# Refining an antibody Fv against a PadR-like regulator

A single tryptophan, the only one in the target sequence, sits on a β-strand among charged and polar neighbors. It marks the site studied here, a patch of strands, loops and helices on a PadR-like family transcriptional regulator from Gimesia. The binder is an antibody Fv of 225 residues.

Target sequence: MLPNLTHLQFFVLSVLLDGQKSGREVRDLLATKHGQKKTLAAFYQLMSRLEESGMVKGWYESKHVEGVTIKERRYEILGSGIKAVEVQESFYSNVSSELNFGGAT

Starting design: VH: EVQLQQSGPELVKPGASVKVSCKASGYTFTKHYMYWVKQNHGESLEWIAYIEPAEDDAFYNQKFQGKATVTLDKSSSTAFMHLNSLTSEDSAVYYCARRKLALDFWGQGTLVTVSA VL: QAVVTQESALTTSPGETVTLTCRSSTGAITELHNVNWVQEKPDHLFSGLIGVTSYRAPGVPARFSGSLTGDKAVLTITGAQTEDEAIYFCALRYNSDWVFGGGTKLTVL

Folding the sequences together gives this model.
Amino acid sequence: MLPNLTHLQFFVLSVLLDGQKSGREVRDLLATKHGQKKTLAAFYQLMSRLEESGMVKGWYESKHVEGVTIKERRYEILGSGIKAVEVQESFYSNVSSELNFGGAT
Amino acid sequence: EVQLQQSGPELVKPGASVKVSCKASGYTFTKHYMYWVKQNHGESLEWIAYIEPAEDDAFYNQKFQGKATVTLDKSSSTAFMHLNSLTSEDSAVYYCARRKLALDFWGQGTLVTVSA
Amino acid sequence: QAVVTQESALTTSPGETVTLTCRSSTGAITELHNVNWVQEKPDHLFSGLIGVTSYRAPGVPARFSGSLTGDKAVLTITGAQTEDEAIYFCALRYNSDWVFGGGTKLTVL
Repeated sequence: MLPNLTHLQFFVLSVLLDGQKSGREVRDLLATKHGQKKTLAAFYQLMSRLEESGMVKGWYESKHVEGVTIKERRYEILGSGIKAVEVQESFYSNVSSELNFGGAT
Repeated sequence: EVQLQQSGPELVKPGASVKVSCKASGYTFTKHYMYWVKQNHGESLEWIAYIEPAEDDAFYNQKFQGKATVTLDKSSSTAFMHLNSLTSEDSAVYYCARRKLALDFWGQGTLVTVSA
Repeated sequence: QAVVTQESALTTSPGETVTLTCRSSTGAITELHNVNWVQEKPDHLFSGLIGVTSYRAPGVPARFSGSLTGDKAVLTITGAQTEDEAIYFCALRYNSDWVFGGGTKLTVL
């Protein structure tokens, strides 16, 4: 059984279920959708942990914008990340059923 | 139900350009990446590009850099691929396909024939 | 440029388990390659089966499964059906680029 996700890990992986995103996009979604404003350093520490655990793949893309080359880090959820989200959601569902009915196995 | 409806076949002369359209329906257009894939006569597939509709960011196979340009119109839920300076090597069937985690739905294909 | 290699053709029978393989010229296939499996039925009817190595797209029958075995990616069809007769492509991500395999023609007799 995969370890339980932290709150922030669960939100980031859930965001990435919608497909690959740039670090900027993920960080913005954390701030705007979940009220979790992170410093740049704290954000990339979170993402580095997800990469080290094998739940996320990060890579660099180069973009040419108005005569300037900008490098951005993009992220994509991996199979273990999808499974971790599913396990966490199943855990929440089982707890909810037990509180309401006490019958789910 | 999800559909990707592509524009009809194109017969063009060498040096011309073509614009292939891919109209999406049955899902939220900005929630999936749109991919473009070339199927050669030998049935081999080549990735051309993909575009992120929410951010209007396009990413290209280097082999098609300068050959293909992908764009979209969010108001009509339509993706476009423009091919320029066509040669006989560009004769192929071209597909759009959406992706979130898998390339689950594909368009019917657009035959492009480049003939003198 | 990386080359992705698949069996050119395989034959199976209804109800049998068949395994299609996908190999990379660069070495072992890992989770980082984001393996996708795509089915082409007659008249250029394409649909995606698997993404992210083993994630089954919604609506895809449970008999289709993706995994990594040794150095290769594998699509397993457990209990093949006659309607599974098709060409199967794998696709691998190499950083920002995608490369398709040559496709495996599966015949179900």

All structures and effects here come from comparing computed interfaces, and none is measured. Each trial mutates the baseline, meaning the best design so far. Binder residues carry the prefix VH or VL, and residues without a prefix belong to the target. Numbering runs sequentially along each chain and follows no antibody scheme.

## Trial 1: VH K31A

VH Lys31, in CDR-H1, only grazes the target's Asp18. The mutation K31A trims it to a methyl group and removes its charge.

The predicted effect is strongly negative, and the starting design remains the baseline. The variant cannot be placed on the target with confidence, so there are no new contacts to interpret. Lost attraction to Asp18 may contribute, but so slight a contact does not explain so large a drop.

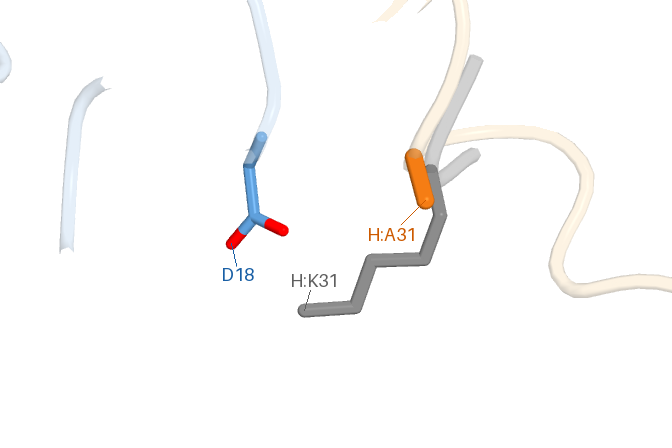
VH K31A, laid onto the earlier design's pose, is shown beside Asp18, with the old side chain in gray, the new one in orange and the target in blue. Only one of the repeated predictions is pictured each time, with dashes for its possible hydrogen bonds; the discussion ignores those that don't recur across predictions.

## Trial 2: VL L32F

In CDR-L1, VL Leu32 rests against Lys57 and hydrogen bonds to it through its own backbone. L32F substitutes a larger, aromatic side chain.

The variant ranks about level with the baseline and is not kept. VL Phe32 contacts both Lys57 and Leu78, but the backbone hydrogen bond disappears. Elsewhere, VH Glu52 trades Arg74 for Lys21 as its salt-bridge partner, and VH Glu55 loses Arg24. The gains and losses may simply cancel.

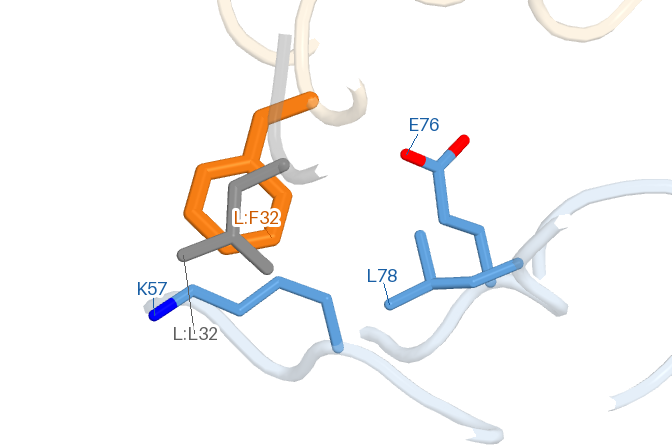
VL L32F is shown with Lys57, Glu76 and Leu78.

## Trial 3: VH R99L

VH Arg99, in CDR-H3, forms a salt bridge with Glu76. R99L replaces this long, charged side chain with a shorter hydrophobic one.

The variant is expected to be a stronger binder and becomes the baseline. VH Leu99 merely brushes Gln20, while VH His32 now lies against Asp18 and hydrogen bonds to its backbone. Glu76 already has partners in VL Asn34 and VL Arg93, so a second arginine may add little for the cost of stripping away its water. Leucine may also let CDR-H1 settle differently, although some other VH contacts are lost.

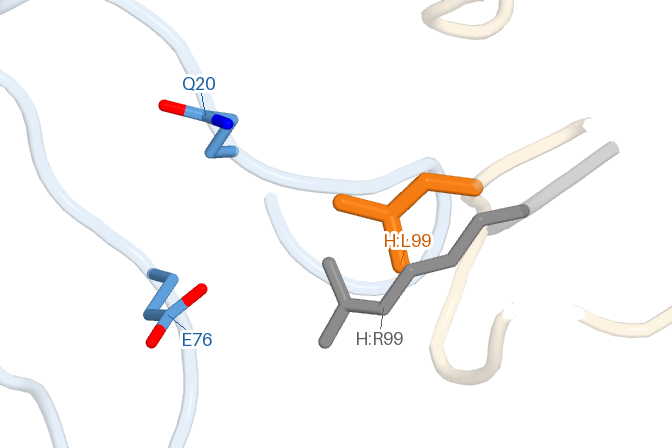
VH R99L is shown with Gln20 and Glu76.

## Trial 4: VH E52F

VH Glu52, in CDR-H2, makes a salt bridge with Arg74 but lies close to the like charges of Glu25 and Glu72. E52F exchanges its carboxylate for an aromatic ring.

This design ranks far worse, and the baseline stands. VH Phe52 leans on Glu25 and has no charge to offer Arg74. The salt bridge from VH Glu55 to Arg24 also goes, as does the contact of VL Asn95 with Trp59. A bulky nonpolar ring probably suits this charged spot poorly, even though it removes a repulsion.

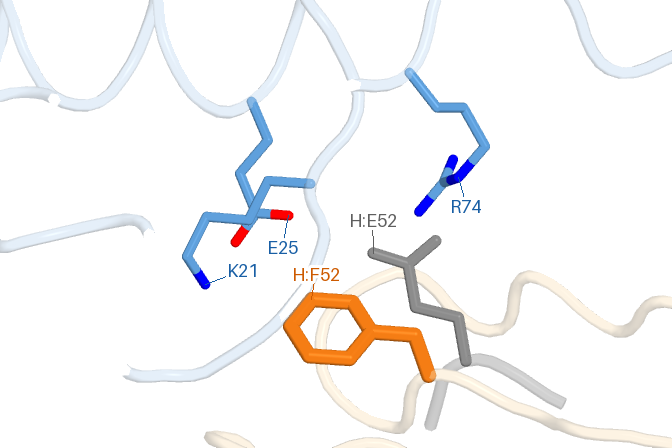
VH E52F is shown with Lys21, Glu25 and Arg74.

## Trial 5: VL L32F

L32F is now tested in the design carrying VH Leu99. As before, VL Leu32 touches Lys57 and makes a backbone hydrogen bond to it.

The predicted effect is again neutral, so leucine stays. This time VL Phe32 reaches Leu78 while keeping the hydrogen bond, and VH Lys100 loses touch with Asp18. Two similar results suggest that the position has room for a ring but gains little from one.

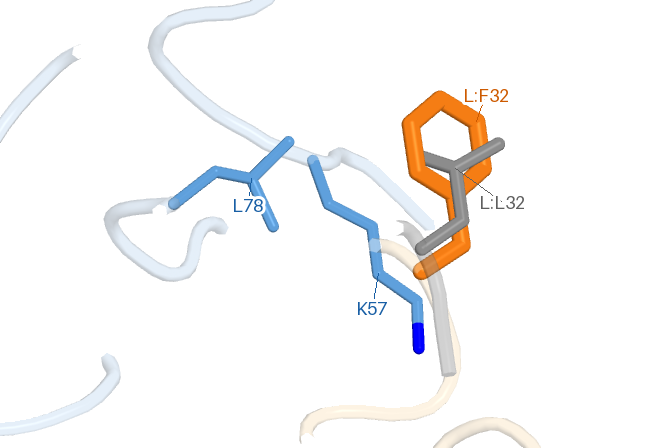
VL L32F is shown with Lys57 and Leu78.

## Trial 6: VH Y35L, D57N and F59L with VL N34D

VH Tyr35, in CDR-H1, lightly touches Gln20. In CDR-H2, VH Asp57 pairs with Lys63, and VH Phe59 lies across Glu61 and Lys63. VL Asn34, in CDR-L1, hydrogen bonds to Glu76. The mutations turn both aromatics into leucine, neutralize the aspartate and make the asparagine acidic.

The combination is expected to be a much weaker binder and is dropped. No reliable pose emerges. Losing a salt bridge, shrinking two side chains and placing an acid beside Glu76 could each do harm, but the trial cannot separate them.

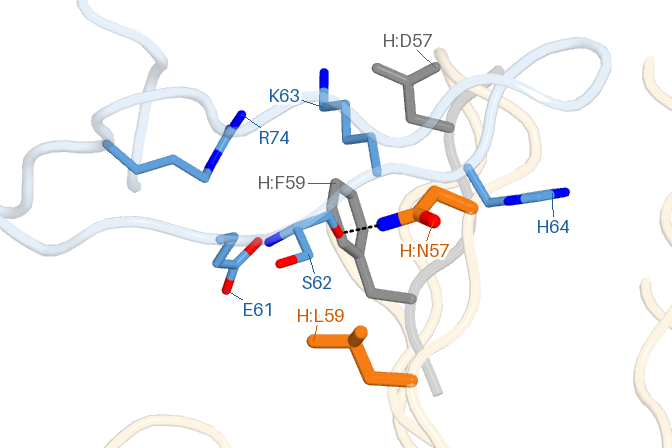
VH F59L and D57N are shown with Glu61, Ser62, Lys63, His64 and Arg74.

## Trial 7: VH K100Y

VH Lys100, in CDR-H3, lies against Asp18. K100Y puts an uncharged aromatic side chain in its place.

The ranking hardly moves, and the baseline is unchanged. VH Tyr100 contacts Leu17 instead. VH Tyr33 and VH Tyr50 gain hydrogen bonds to Gln20, while VH His32 lets go of Asp18. This looks like an even exchange, implying that a positive charge is not essential here.

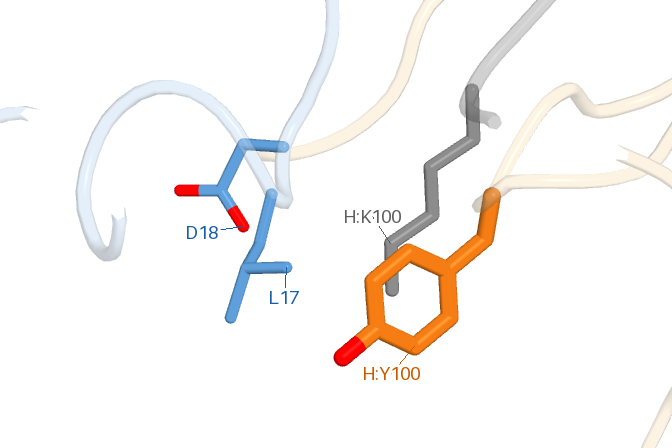
VH K100Y is shown with Leu17 and Asp18.

## Trial 8: VL N34R

VL Asn34 hydrogen bonds to Glu76. N34R brings a longer, positively charged side chain to this acidic partner.

The predicted effect is negative, so asparagine is retained. VL Arg34 does form a salt bridge with Glu76, along with a hydrogen bond to the backbone of Ile77. However, VL Leu32 loses its hydrogen bond to Lys57, and VH contacts with Lys63 and Asp18 vanish. The arginine may be too large to fit without shifting the interface. As in trial 3, the design with fewer arginines at Glu76 fares better.

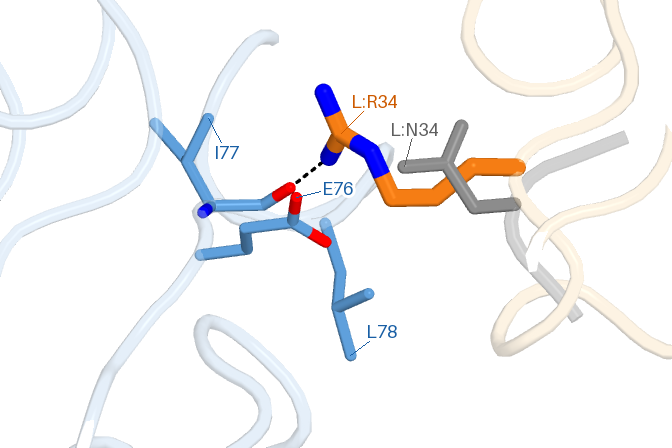
VL N34R is shown with Glu76, Ile77 and Leu78.

## Trial 9: VL N95R

VL Asn95, in CDR-L3, sits against Trp59. N95R introduces arginine, whose flat, charged tip can in principle stack on a tryptophan ring.

The variant ranks worse and is set aside. VL Arg95 makes no lasting contact with the target. The likely cost is the lost packing on Trp59, which the compact asparagine supplies.

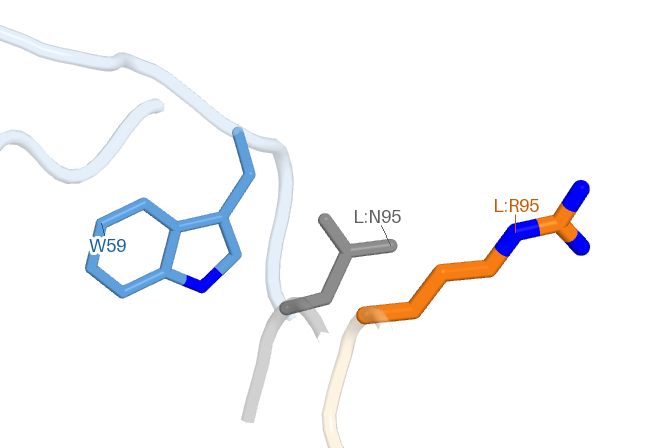
VL N95R is shown with Trp59.

## Trial 10: VH Y33V

VH Tyr33, in CDR-H1, contacts Gln20 and hydrogen bonds to Arg74. Y33V leaves a small, branched side chain with no hydroxyl.

Here the predicted effect is positive, and the variant becomes the baseline. VH Val33 still touches Gln20, while VH Tyr50 takes over hydrogen bonding to Arg74 and also packs against Glu61. VH Lys31 gives up a salt bridge with Asp18 and gains a backbone hydrogen bond to Lys21. Removing the ring appears to give these neighbors room for a better fit.

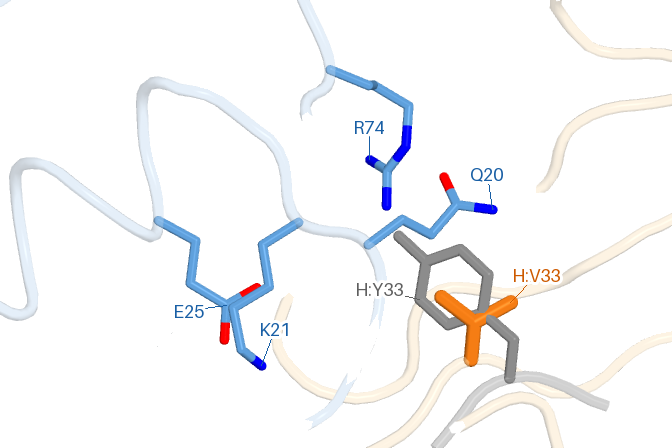
VH Y33V is shown with Gln20, Lys21, Glu25 and Arg74.

## Trial 11: VH Y35S, Y50L and E55N with VL S96L

In the baseline, VH Tyr35 hydrogen bonds to Gln20, and VH Tyr50 to Glu61 and Arg74. VH Glu55, in CDR-H2, pairs with Arg24 and hydrogen bonds to Ser22 and the backbone of Glu25. VL Ser96, in CDR-L3, skims Trp59 and Glu61. The mutations remove both tyrosine rings, neutralize the glutamate and enlarge the serine.

Together they rank far worse, and none is carried forward. VH Ser35 has no stable contact, and VH Leu50 and VH Asn55 only just reach the target. VL Leu96 packs against Trp59 and Glu61, but this evidently falls short of replacing the polar network. No single mutation can be assigned the blame.

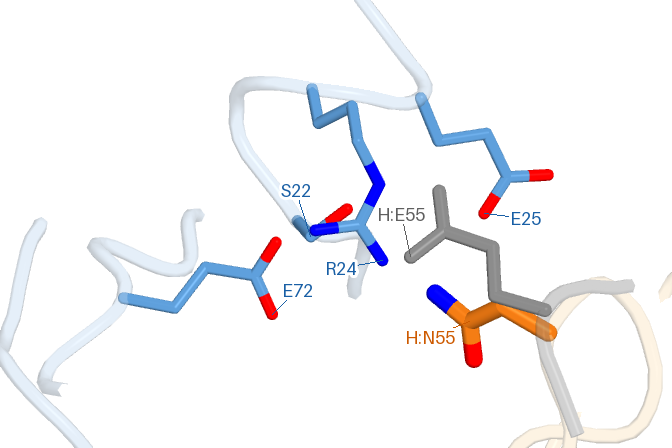
VH E55N is shown with Ser22, Arg24, Glu25 and Glu72.

## Trial 12: VH K100R

VH Lys100 still rests on Asp18. K100R keeps the charge and adds hydrogen-bond donors.

The variant is expected to bind about as well as the baseline and is not adopted. VH Arg100 keeps the Asp18 contact and hydrogen bonds to the backbone of Leu17, while VH Asp57 loses a salt bridge with Arg24. With lysine, tyrosine and arginine ranking alike, the position seems tolerant of different large side chains.

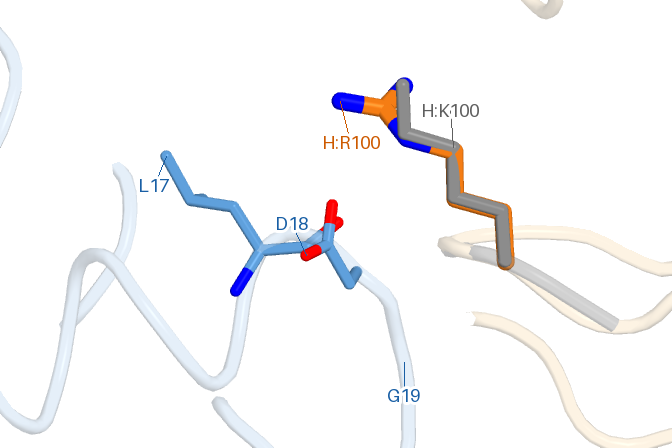
VH K100R is shown with Leu17, Asp18 and Gly19.

## Trial 13: VH E55D

VH Glu55 contacts Ser22 and Arg24 while lying near the negative charges of Glu25 and Glu72. E55D shortens it by one methylene group.

The predicted effect is negligible, and the baseline holds. VH Asp55 keeps the salt bridge with Arg24 and stays near Glu25, but loses the hydrogen bonds to Ser22 and the Glu25 backbone. Those bonds may be worth little, or their loss may be offset by moving the charge away from Glu72.

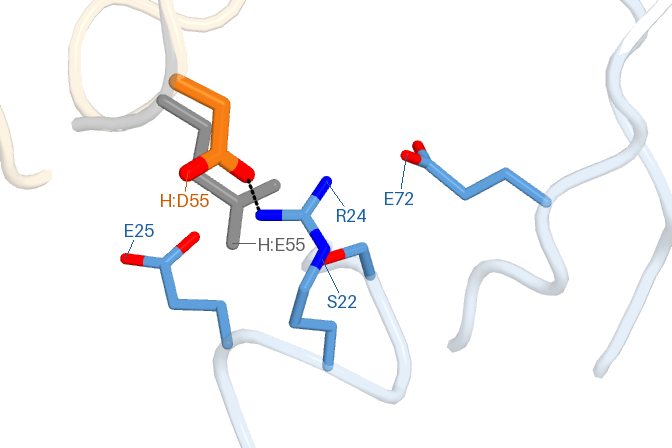
VH E55D is shown with Ser22, Arg24, Glu25 and Glu72.

## Trial 14: VH K100D with VL L32I, N34Q and Y55R

VH Lys100 touches Asp18, VL Leu32 contacts Lys57 and Leu78, and VL Asn34 hydrogen bonds to Glu76. VL Tyr55, in CDR-L2, lies on Ile82. The mutations reverse the lysine's charge, reshape the leucine, lengthen the asparagine and make the tyrosine basic.

A much weaker binder is expected, and the set is discarded. VL Ile32 holds on to Lys57, VL Gln34 hydrogen bonds to Lys57 and Glu76, and VL Arg55 adds a salt bridge with Glu86. However, VH Asp100 falls out of contact, and CDR-H1 loses its hydrogen bonds to Asp18 and Lys21. Repulsion between VH Asp100 and Asp18 is a plausible cause, though it is not tested alone.

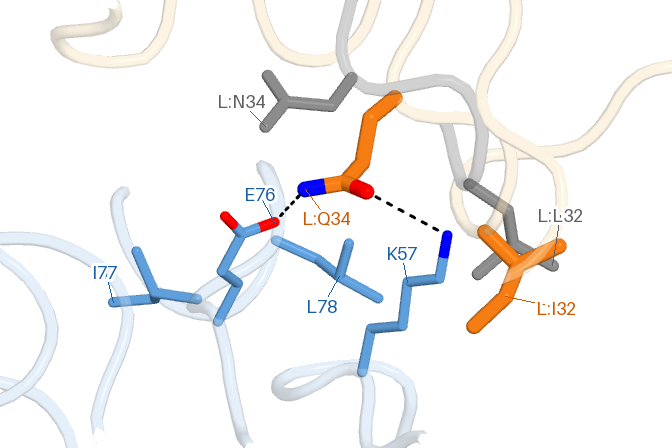
VL L32I and N34Q are shown with Lys57, Glu76, Ile77 and Leu78.

## Trial 15: VH E52D and E55L with VL L32E and Y55R

VH Glu52 and VH Glu55 pair with Arg74 and Arg24 respectively, and both lie near Glu25. VL Leu32 contacts Lys57 and Leu78, and VL Tyr55 rests on Ile82. The mutations shorten the first glutamate, make the second hydrophobic and place charges at both VL positions.

The design ranks better and becomes the baseline. VH Asp52 keeps the salt bridge and now packs against Arg74, while VH Leu55 lies along Arg24 and Glu25. VL Glu32 retains only the backbone hydrogen bond to Lys57. VL Arg55 stays on Ile82 and pairs with Glu86.

Having one less acid beside Glu25 may help, as may the new salt bridge, but the credit belongs to the set. VL Y55R also appears in trial 14, with the opposite overall result.

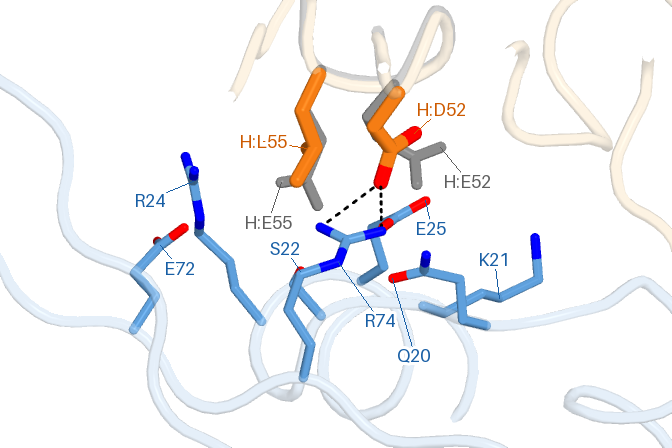
VH E55L and E52D are shown with Gln20, Lys21, Ser22, Arg24, Glu25, Glu72 and Arg74.

## What the target wants from a binder

The best design is that of trial 15, which carries VH Y33V, E52D, E55L and R99L with VL L32E and Y55R. It ranks far better than the starting design, and its interface is predicted with confidence.

Final design: VH: EVQLQQSGPELVKPGASVKVSCKASGYTFTKHVMYWVKQNHGESLEWIAYIDPALDDAFYNQKFQGKATVTLDKSSSTAFMHLNSLTSEDSAVYYCARLKLALDFWGQGTLVTVSA VL: QAVVTQESALTTSPGETVTLTCRSSTGAITEEHNVNWVQEKPDHLFSGLIGVTSRRAPGVPARFSGSLTGDKAVLTITGAQTEDEAIYFCALRYNSDWVFGGGTKLTVL

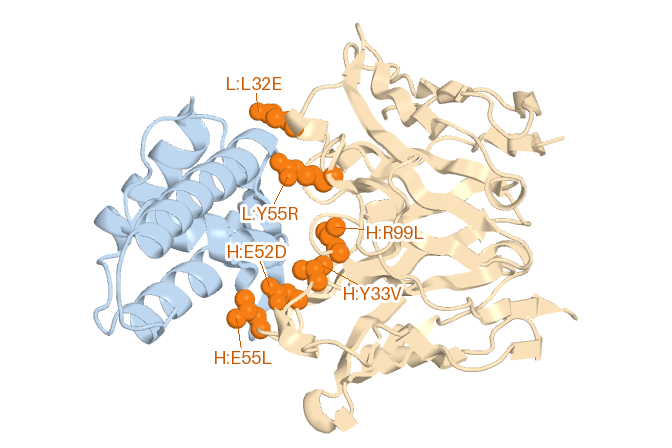
The whole final complex is shown with the target in pale blue, the binder in pale orange and the side chains that differ from the start as orange spheres.

Along the target's strands, the predictions favor well-fitted polar partners. Arg74 takes an acid at VH position 52 and a hydrogen bond from VH Tyr50, which also engages Glu61. VH Asp57 and VH Phe59 cover Lys63, although they, like VH Tyr50, are only tested in groups. Glu76 is served by VL Asn34 and VL Arg93, and Trp59 by the compact VL Asn95. Lys57 bonds to the backbone of VL position 32, where the side chain seems to matter less.

Around Asp18 to Lys21, the favored design has modest hydrophobic side chains, VH Val33 and VH Leu99, beside Gln20. It keeps VH Lys31 and VH His32 against this stretch, with a large residue at VH position 100. VH Leu101 and VL Val52 cover Ile82. Leucine at VH position 55 and arginine at VL position 55 suit the nearby helices, though only as part of a combination.

The predictions argue against alanine at VH position 31, a bulky ring at VH position 52, and arginine at VH position 99 or VL positions 34 and 95. Less directly, they discourage placing acids beside Asp18 or Glu76. Throughout, an added salt bridge appears less important than how well the surrounding residues still fit.